Side-chain swaps in a nanobody against TtgR

How can one small protein face suit a surface that is both greasy and charged? This site on TtgR, an HTH-type transcriptional regulator from Burkholderiales, mixed exposed hydrophobic side chains with acidic and basic ones, across helices and a loop. All structures and binding effects described here were computed, and none were measured.

Target: MARRTKEEALATRELILDAAERVFHQRGVSRTSLQEIAKDAGLTRGAIYWHFDNKGELFHAMMERVTLPMMARMTEITPDDEARPLDKIRRNTATALRQVATEPQVRRVFEIAMQKVEYVDEMQEMQQRKISGRNECMDDMQRLLQIAQQLGHIKADAHLRNATIGLFALVGGIKYNWLLDPQAFDLEAVGLATLDAYLAGLKTSSVV

Starting nanobody: EVQLVESGGGLVQAGGSLRLSCVASGIIDDDSRQAWYRQPPGNERDWVATIKGLSMAYADSVKGRFTVSRDNAKNTLYLQMNSLEPEDTATYYCWDSKKKIWGQGTLVTVSS

Here is the predicted structure of the unmutated complex.
């Protein structure tokens, strides 16, 4: 078999990920085999195994292609963000919700991840990777809440980890319900209104 | 203890190419997200590109023109910048997610 250049190997990897998005979306992760993905991509089963050890690794790589740019934007805190950490949380949330609502690849990947995967059998190890990724995201969000607390923007006695878990669950739940029925509401508008209500409960008391 | 040092910046004409390097003085984990950011004169620092293992992501403004890569043997992160435009003028920084550290930056100036 002829050796591939680095560029050709990366291009083939992208084709496999595109096929995974299509087949996982149509059949769910549990009911999809690597051979079915190879067939959809116009590749051999051996070509798939050259790039991915198993279905779980392929699923994880498919997720990372979407979540990597999102996490990059969330983890960078500028001096302006340090002065207005709640605004940063709001902007990051708005951007993420807009991407889910308006970018077909992002929407498709989140539909798979939230509604079409079971973390059992060969996928069981991927649950730990999902937990690790979630915790990294929550740690970054909690850092912004900690800055807000230090600045007096949120209550001094707020339990930051509990607040972070609640915030993450709230945004996740709104995304999940929208993906079930995208015509039911405006994802960004409702998500930001709900976020604003949640943050209001954390903020230092305002004079009414 | 780990330090990131960027190099390869300079003056280049529009349409030209540069390759930036970011050498780490210590171990960089495969699980770490490594990224390039840039700060145009008088502006905020903007995300450019990220790599984690074999996964790569790019800002829309550089997609198709810039390529991020990593050479683990040399402990070096690269940014290949092609078809440079005057708006690419900035100080370019590398970032490591697990260490939470920035490099000191390398200036790229693209003349029209």
């Amino acid at each position: 078999m002829a050796r591939r250049t680095k560029e050709e190997a990366l291009a083939t990897r992208e084709l496999i990920l595109d096929a995974a998005e299509r087949v996982f979306h149509q059949r769910g992760v549990s009911r999809t085999s690597l051979q079915e993905i190879a067939k959809d991509a116009g590749l051999t089963r051996g070509a798939i195994y050259w790039h991915f050890d198993n279905k779980g690794e392929l699923f994880h790589a498919m997720m990372e292609r979407v979540t990597l740019p999102m996490m990059a934007r969330m983890t960078e805190i500028t001096p302006d963000d340090e002065a207005r950490p709640l605004d940063k949380i709001r902007r990051n949330t708005a951007t993420a919700l807009r991407q889910v609502a308006t970018e077909p690849q992002v929407r498709r990947v989140f539909e798979i991840a939230m509604q079409k995967v079971e973390y059992v059998d060969e996928m069981q190890e991927m649950q730990q990777r999902k937990i690790s990724g979630r915790n990294e995201c929550m740690d970054d969000m909690q850092r912004l809440l900690q800055i807000a607390q230090q600045l007096g923007h949120i209550k001094a006695d707020a339990h930051l980890r509990n607040a972070t878990i609640g915030l993450f669950a709230l945004v996740g739940g709104i995304k999940y319900n929208w993906l079930l029925d995208p015509q039911a509401f405006d994802l960004e508008a409702v998500g930001l209104a709900t976020l604003d209500a949640y943050l209001a409960g954390l903020k230092t008391s305002s004079v009414v | 203890e780990v330090q990131l040092v960027e190099s390869g910046g300079g003056l280049v004409q529009a349409g030209g190419s540069l390759r930036l390097s970011c050498v780490a003085s210590g171990i960089i984990d495969d699980d770490s997200r490594q990224a390039w950011y840039r700060q145009p004169p008088g502006n905020e620092r903007d995300w450019v590109a990220t790599i984690k293992g074999l996964s790569m992501a790019y800002a829309d403004s550089v997609k198709g023109r810039f390529t991020v890569s990593r050479d683990n043997a040399k402990n070096t992160l690269y940014l290949q910048m092609n078809s440079l435009e005057p708006e690419d003028t900035a100080t370019y920084y590398c970032w490591d997610s697990k260490k939470k550290i920035w490099g000191q930056g390398t200036l790229v100036t693209v003349s029209s």

Numbering runs sequentially along each chain rather than by an antibody scheme. Each step swapped binder residues in the baseline, the best design so far, and was compared with it.

1. The first step was L54->E/S55->Y/S97->N. In CDR2, L54 grazed target R13 and S55 hydrogen-bonded to target E64; in CDR3, S97 brushed E136. Within the binder, the change decreased predicted affinity. E54 found no lasting partner, Y55 lay against target A61 and E64, and N97 hydrogen-bonded to E136. Losing the serine's bond may have hurt, but no swap could be blamed individually.

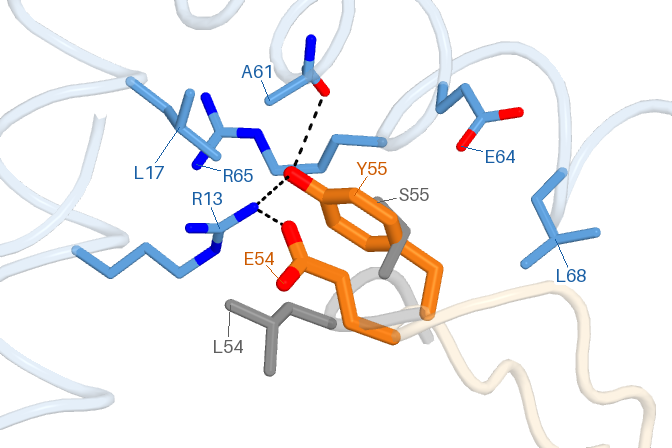
S55->Y and L54->E near target R13, A61 and E64, with old side chains gray, new ones orange and target residues blue. Only one of the repeated predictions is pictured each time, with dashes for its possible hydrogen bonds; the text goes by what most predictions agree on, which may be fewer bonds.

2. L54->D put an acid in place of the leucine that skimmed target R13. Predicted binding afterward was about the same, and the baseline stayed. D54 also only grazed R13, forming no salt bridge, which suggested that this position contributed little.

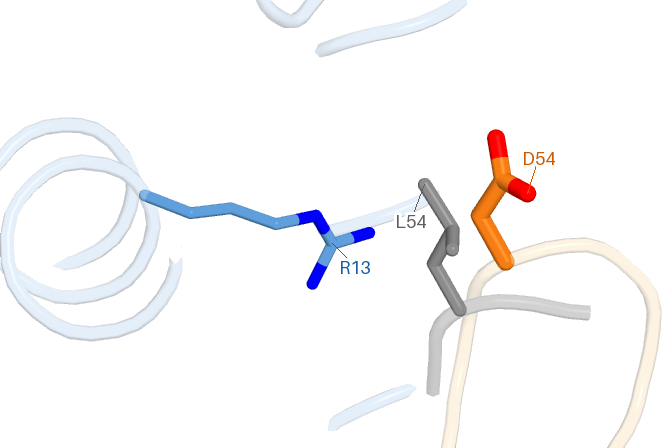
L54->D beside target R13.

3. M56->F replaced a CDR2 methionine resting against target L10. With it applied, binding was predicted to be enhanced, and this became the baseline. The ring reached both L10 and R13, probably covering more surface. Elsewhere, binder W95 met target T75, and binder S97 hydrogen-bonded to E136.

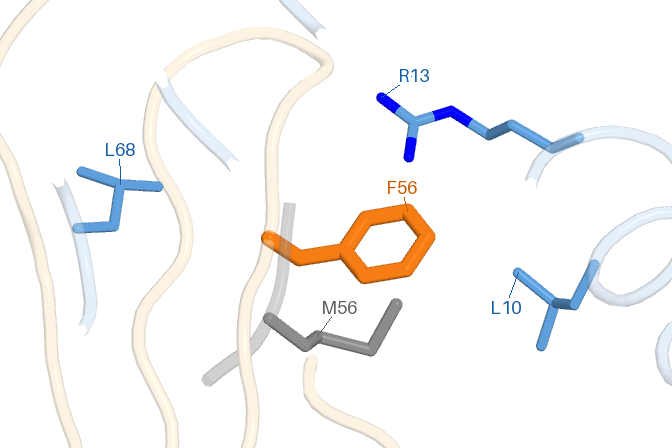
M56->F with target L10, R13 and L68.

4. T50->D/W95->F/S97->P altered CDR2's contact with target L68 and CDR3's contacts with T75 and E136. The change sharply decreased predicted affinity, and the complex could not be modelled reliably. A charge beside leucine, a smaller ring and a backbone-constraining proline were all plausible causes.

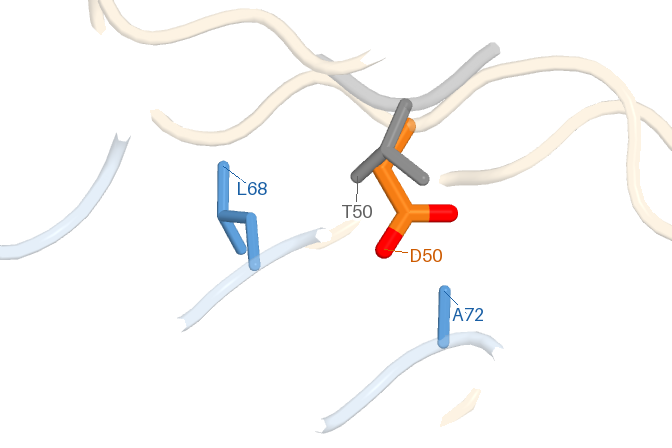
T50->D near target L68 and A72.

5. K98->A shortened a CDR3 lysine that only brushed target S132. Modelled binding was weaker. A98 made no persistent contact, and binder Y37, K52 and F56 lost packing against target T75, E64 and R13, respectively. The lysine may have helped indirectly, through loop shape or its charge near an acidic surface.

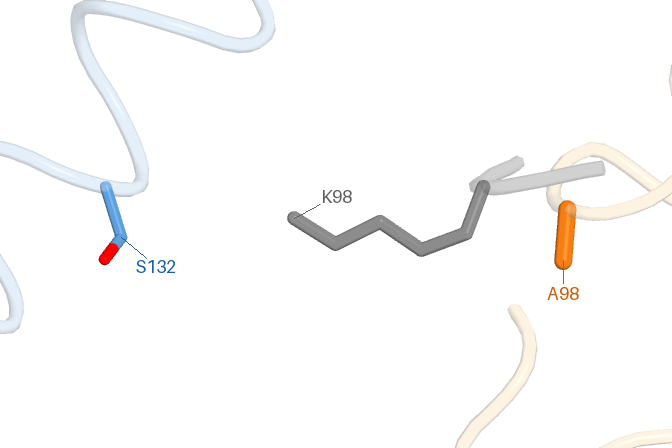
K98->A near target S132.

6. K100->R exchanged the CDR3 lysine that formed a salt bridge with target D140. Binding was predicted to be enhanced, and the swap was carried forward. R100 kept the bridge and also lay against D140 and R143. The added contact from its broad guanidinium group apparently outweighed the like charge of R143.

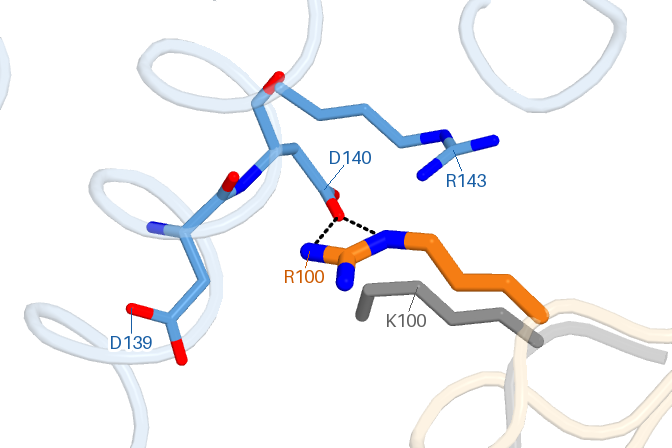
K100->R with target D139, D140 and R143.

7. T50->N replaced the threonine nestled against target L68. The change greatly decreased predicted affinity. N50 hydrogen-bonded to the L68 backbone but gave up the packing. Threonine's compact, methyl-bearing branch probably suited this greasy spot better than a polar group, consistent with the aspartate in step 4.

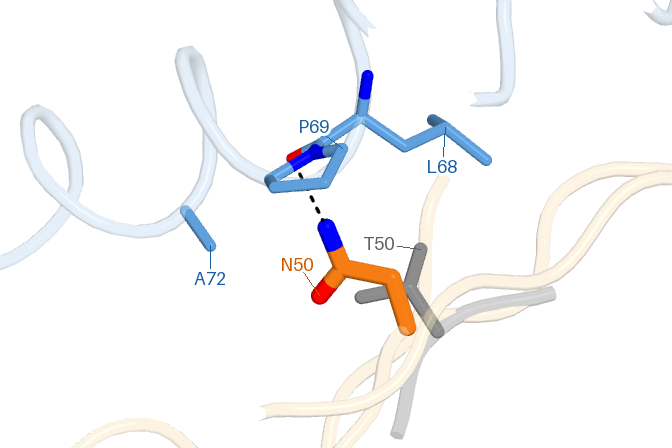
T50->N with target L68, P69 and A72.

8. Q34->M changed a CDR1 residue with no lasting target contact. Computed binding afterward was weaker. M34 did not engage the target either, so the contacts offered no explanation.

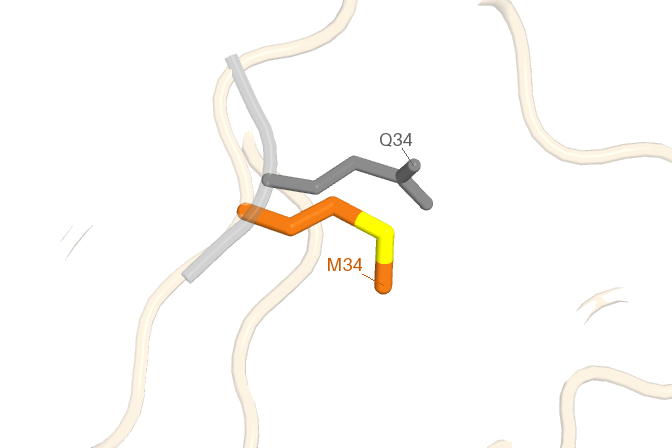
Q34->M, with no target residue close enough to be drawn.

9. R33->F replaced a CDR1 arginine that lay across target L68 and M71 and formed a salt bridge with E136. With it applied, predicted binding was greatly reduced. F33 covered L68, M71 and A72, but the arginine's bridge disappeared, as did binder K52's bridge to E136. Binder D31 also sat near that acid. Leaving E136 without positive partners likely cost more than the ring gained.

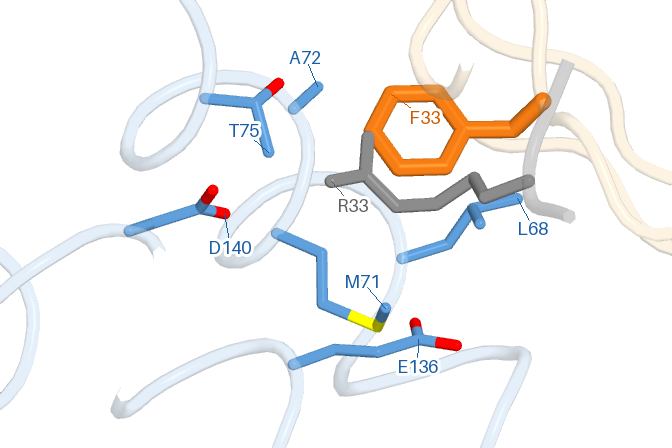
R33->F with target L68, M71, A72 and E136.

10. S55->K lengthened the serine that touched and hydrogen-bonded to target E64. The change sharply decreased predicted affinity, and no dependable binding mode emerged. Although lysine complements glutamate in charge, this result and the tyrosine in step 1 suggested that the spot favored a small side chain.

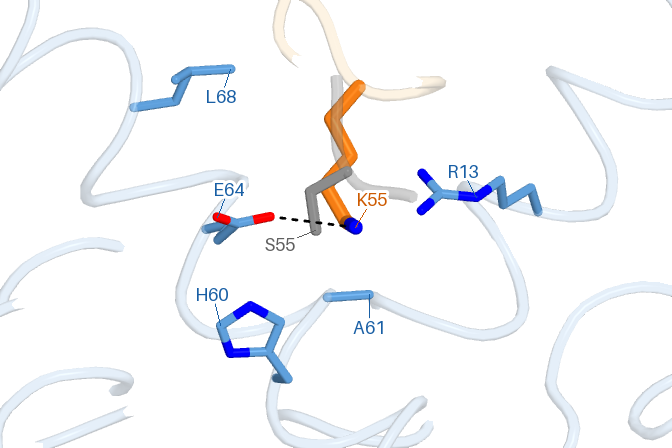
S55->K near target A61, E64 and L68.

11. R33->F/F56->I/S97->R changed the arginine spanning target L68, M71 and E136, the ring against L10 and R13, and the serine grazing E136. Predicted binding was far stronger, and all three swaps entered the baseline. F33 covered target L68, M71, A72 and T75, while I56 only brushed L68. R97 lay along M71 and E136, hydrogen-bonded to T75 and the E136 backbone, and formed a salt bridge with D140. Binder D46 also paired with target R73. Since R33->F alone had fared badly, its effect depended on its companions. R97 plausibly restored positive charge beside the acids, although it was never tested apart from I56.

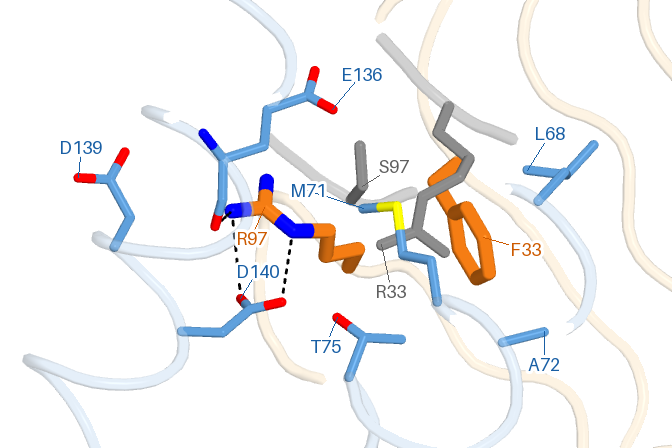
R33->F and S97->R with target L68, M71, A72, T75, E136 and D140.

12. F33->T shrank the ring covering target L68, M71, A72 and T75. With it applied, predicted binding was greatly reduced. T33 merely grazed E136, and was probably too short to cover the hydrophobic patch. New salt bridges from binder K52 to target E64 and binder R97 to E136 did not compensate.

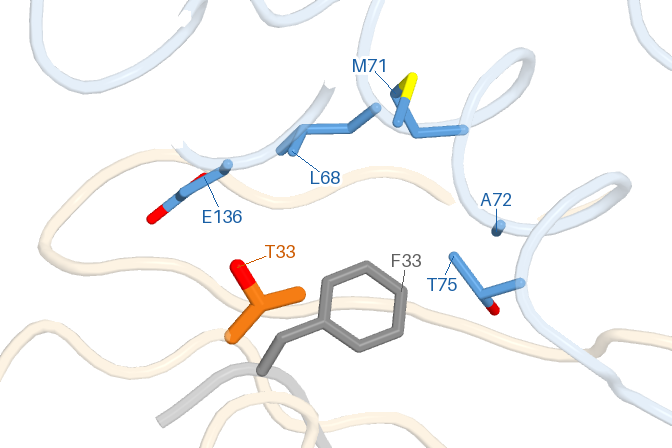
F33->T with target L68, M71, A72, T75 and E136.

13. A57->R enlarged a CDR2 alanine tucked against target L68 and P69. The change greatly decreased predicted affinity. R57 formed a salt bridge with target E14 and a hydrogen bond to the R65 backbone, but sat near R65's positive charge and lost L68. Binder F33 lost T75, and binder D46 lost R73. Bulk and repulsion may have unsettled the wider interface.

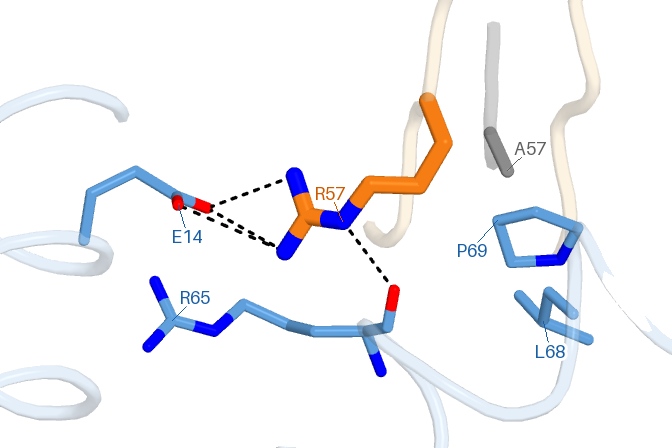
A57->R with target E14, R65, L68 and P69.

14. K52->E/W95->I/R100->Y replaced the CDR2 lysine touching target L68 and bridging to E136, the tryptophan against E76, and the arginine engaging D139, D140 and R143. Modelled binding was far weaker, with no trustworthy placement of the binder. Removing two positive charges and adding a negative one probably suited the acidic surface poorly, though the lost tryptophan could also have mattered.

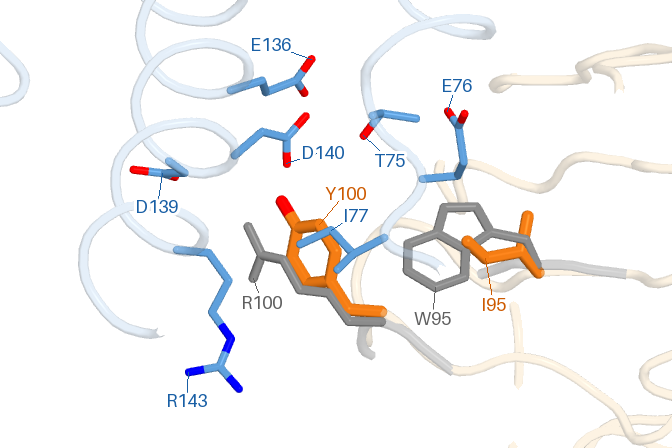
R100->Y and W95->I, overlaid on the baseline's pose, near target E76, D139, D140 and R143.

15. F33->Y/K52->I/W95->Y altered the ring on the target's L68 and M71 patch, the lysine paired with E136, and the tryptophan against E76. With these applied, predicted binding was greatly reduced, and the binder's position was uncertain. A buried hydroxyl, a lost salt bridge or a smaller ring could each have contributed.

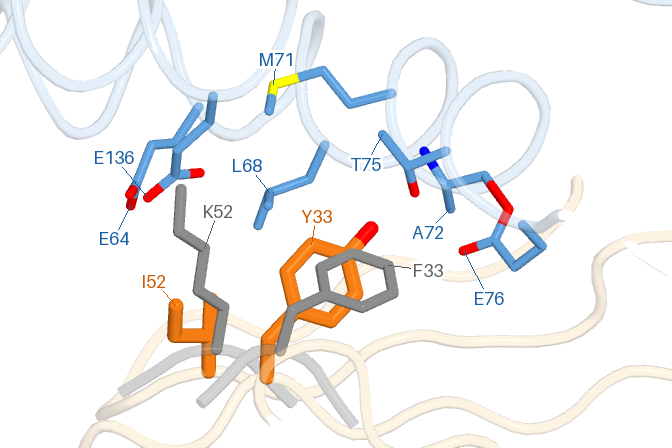
F33->Y and K52->I near target L68, M71, A72 and E136.

16. F33->H put a smaller, polar ring in place of the one covering target L68, M71, A72 and T75. The change sharply decreased predicted affinity. H33 hydrogen-bonded to E136 instead of covering the patch, and the binder shifted, losing contacts with target E76, T78 and R73. Aromatic character alone apparently could not replace hydrophobic coverage.

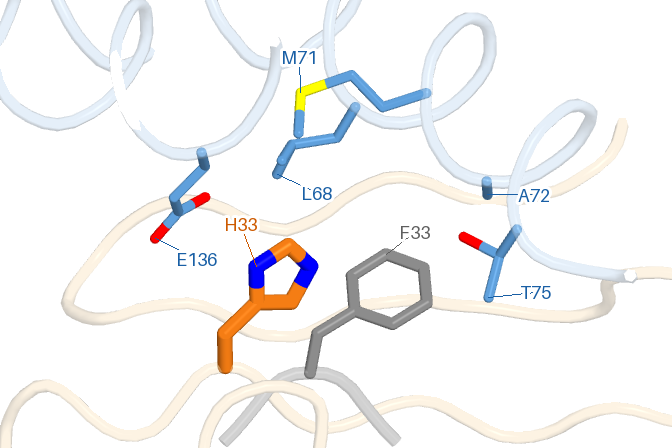
F33->H with target L68, M71, A72, T75 and E136.

The best design came from step 11 and carried R33->F/M56->I/S97->R/K100->R relative to the start. It was predicted to bind far more strongly than the starting nanobody, with a confidently modelled interface.

Final nanobody: EVQLVESGGGLVQAGGSLRLSCVASGIIDDDSFQAWYRQPPGNERDWVATIKGLSIAYADSVKGRFTVSRDNAKNTLYLQMNSLEPEDTATYYCWDRKKRIWGQGTLVTVSS

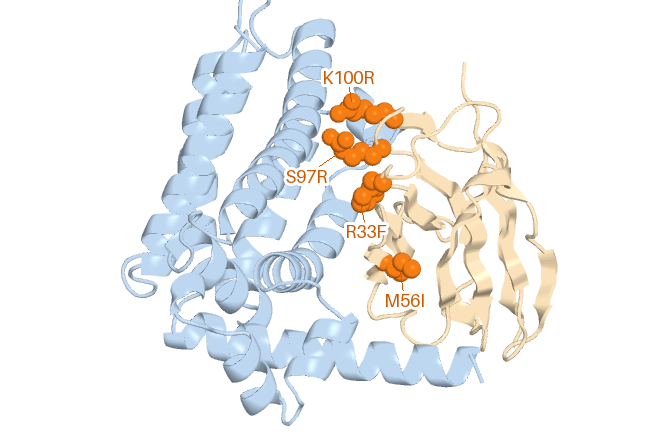
The whole final complex, with the target pale blue, the binder pale orange and side chains that differ from the start as orange spheres.

For this target, the predictions favored hydrophobic cover over L68, M71 and A72, together with positive charge beside E136 and D140. Binder F33 supplied the cover, while K52, R97 and R100 met the acids. Phenylalanine at 33 was favored only alongside R97 and I56. Compact side chains suited CDR2, with T50 and A57 against target L68 and S55 hydrogen-bonding to E64. Binder Y37, W47, W95 and W102 lined the target stretch from P69 to T78, and binder D46 paired with R73, though none of these was tested alone.

The predictions argued against small or polar replacements for F33, greater polarity at 50, long side chains at 55 or 57, and stripping positive charge from the binding face. They also favored keeping Q34 and K98, despite little direct contact. A new hydrogen bond or salt bridge did not pay when it came at the cost of hydrophobic packing.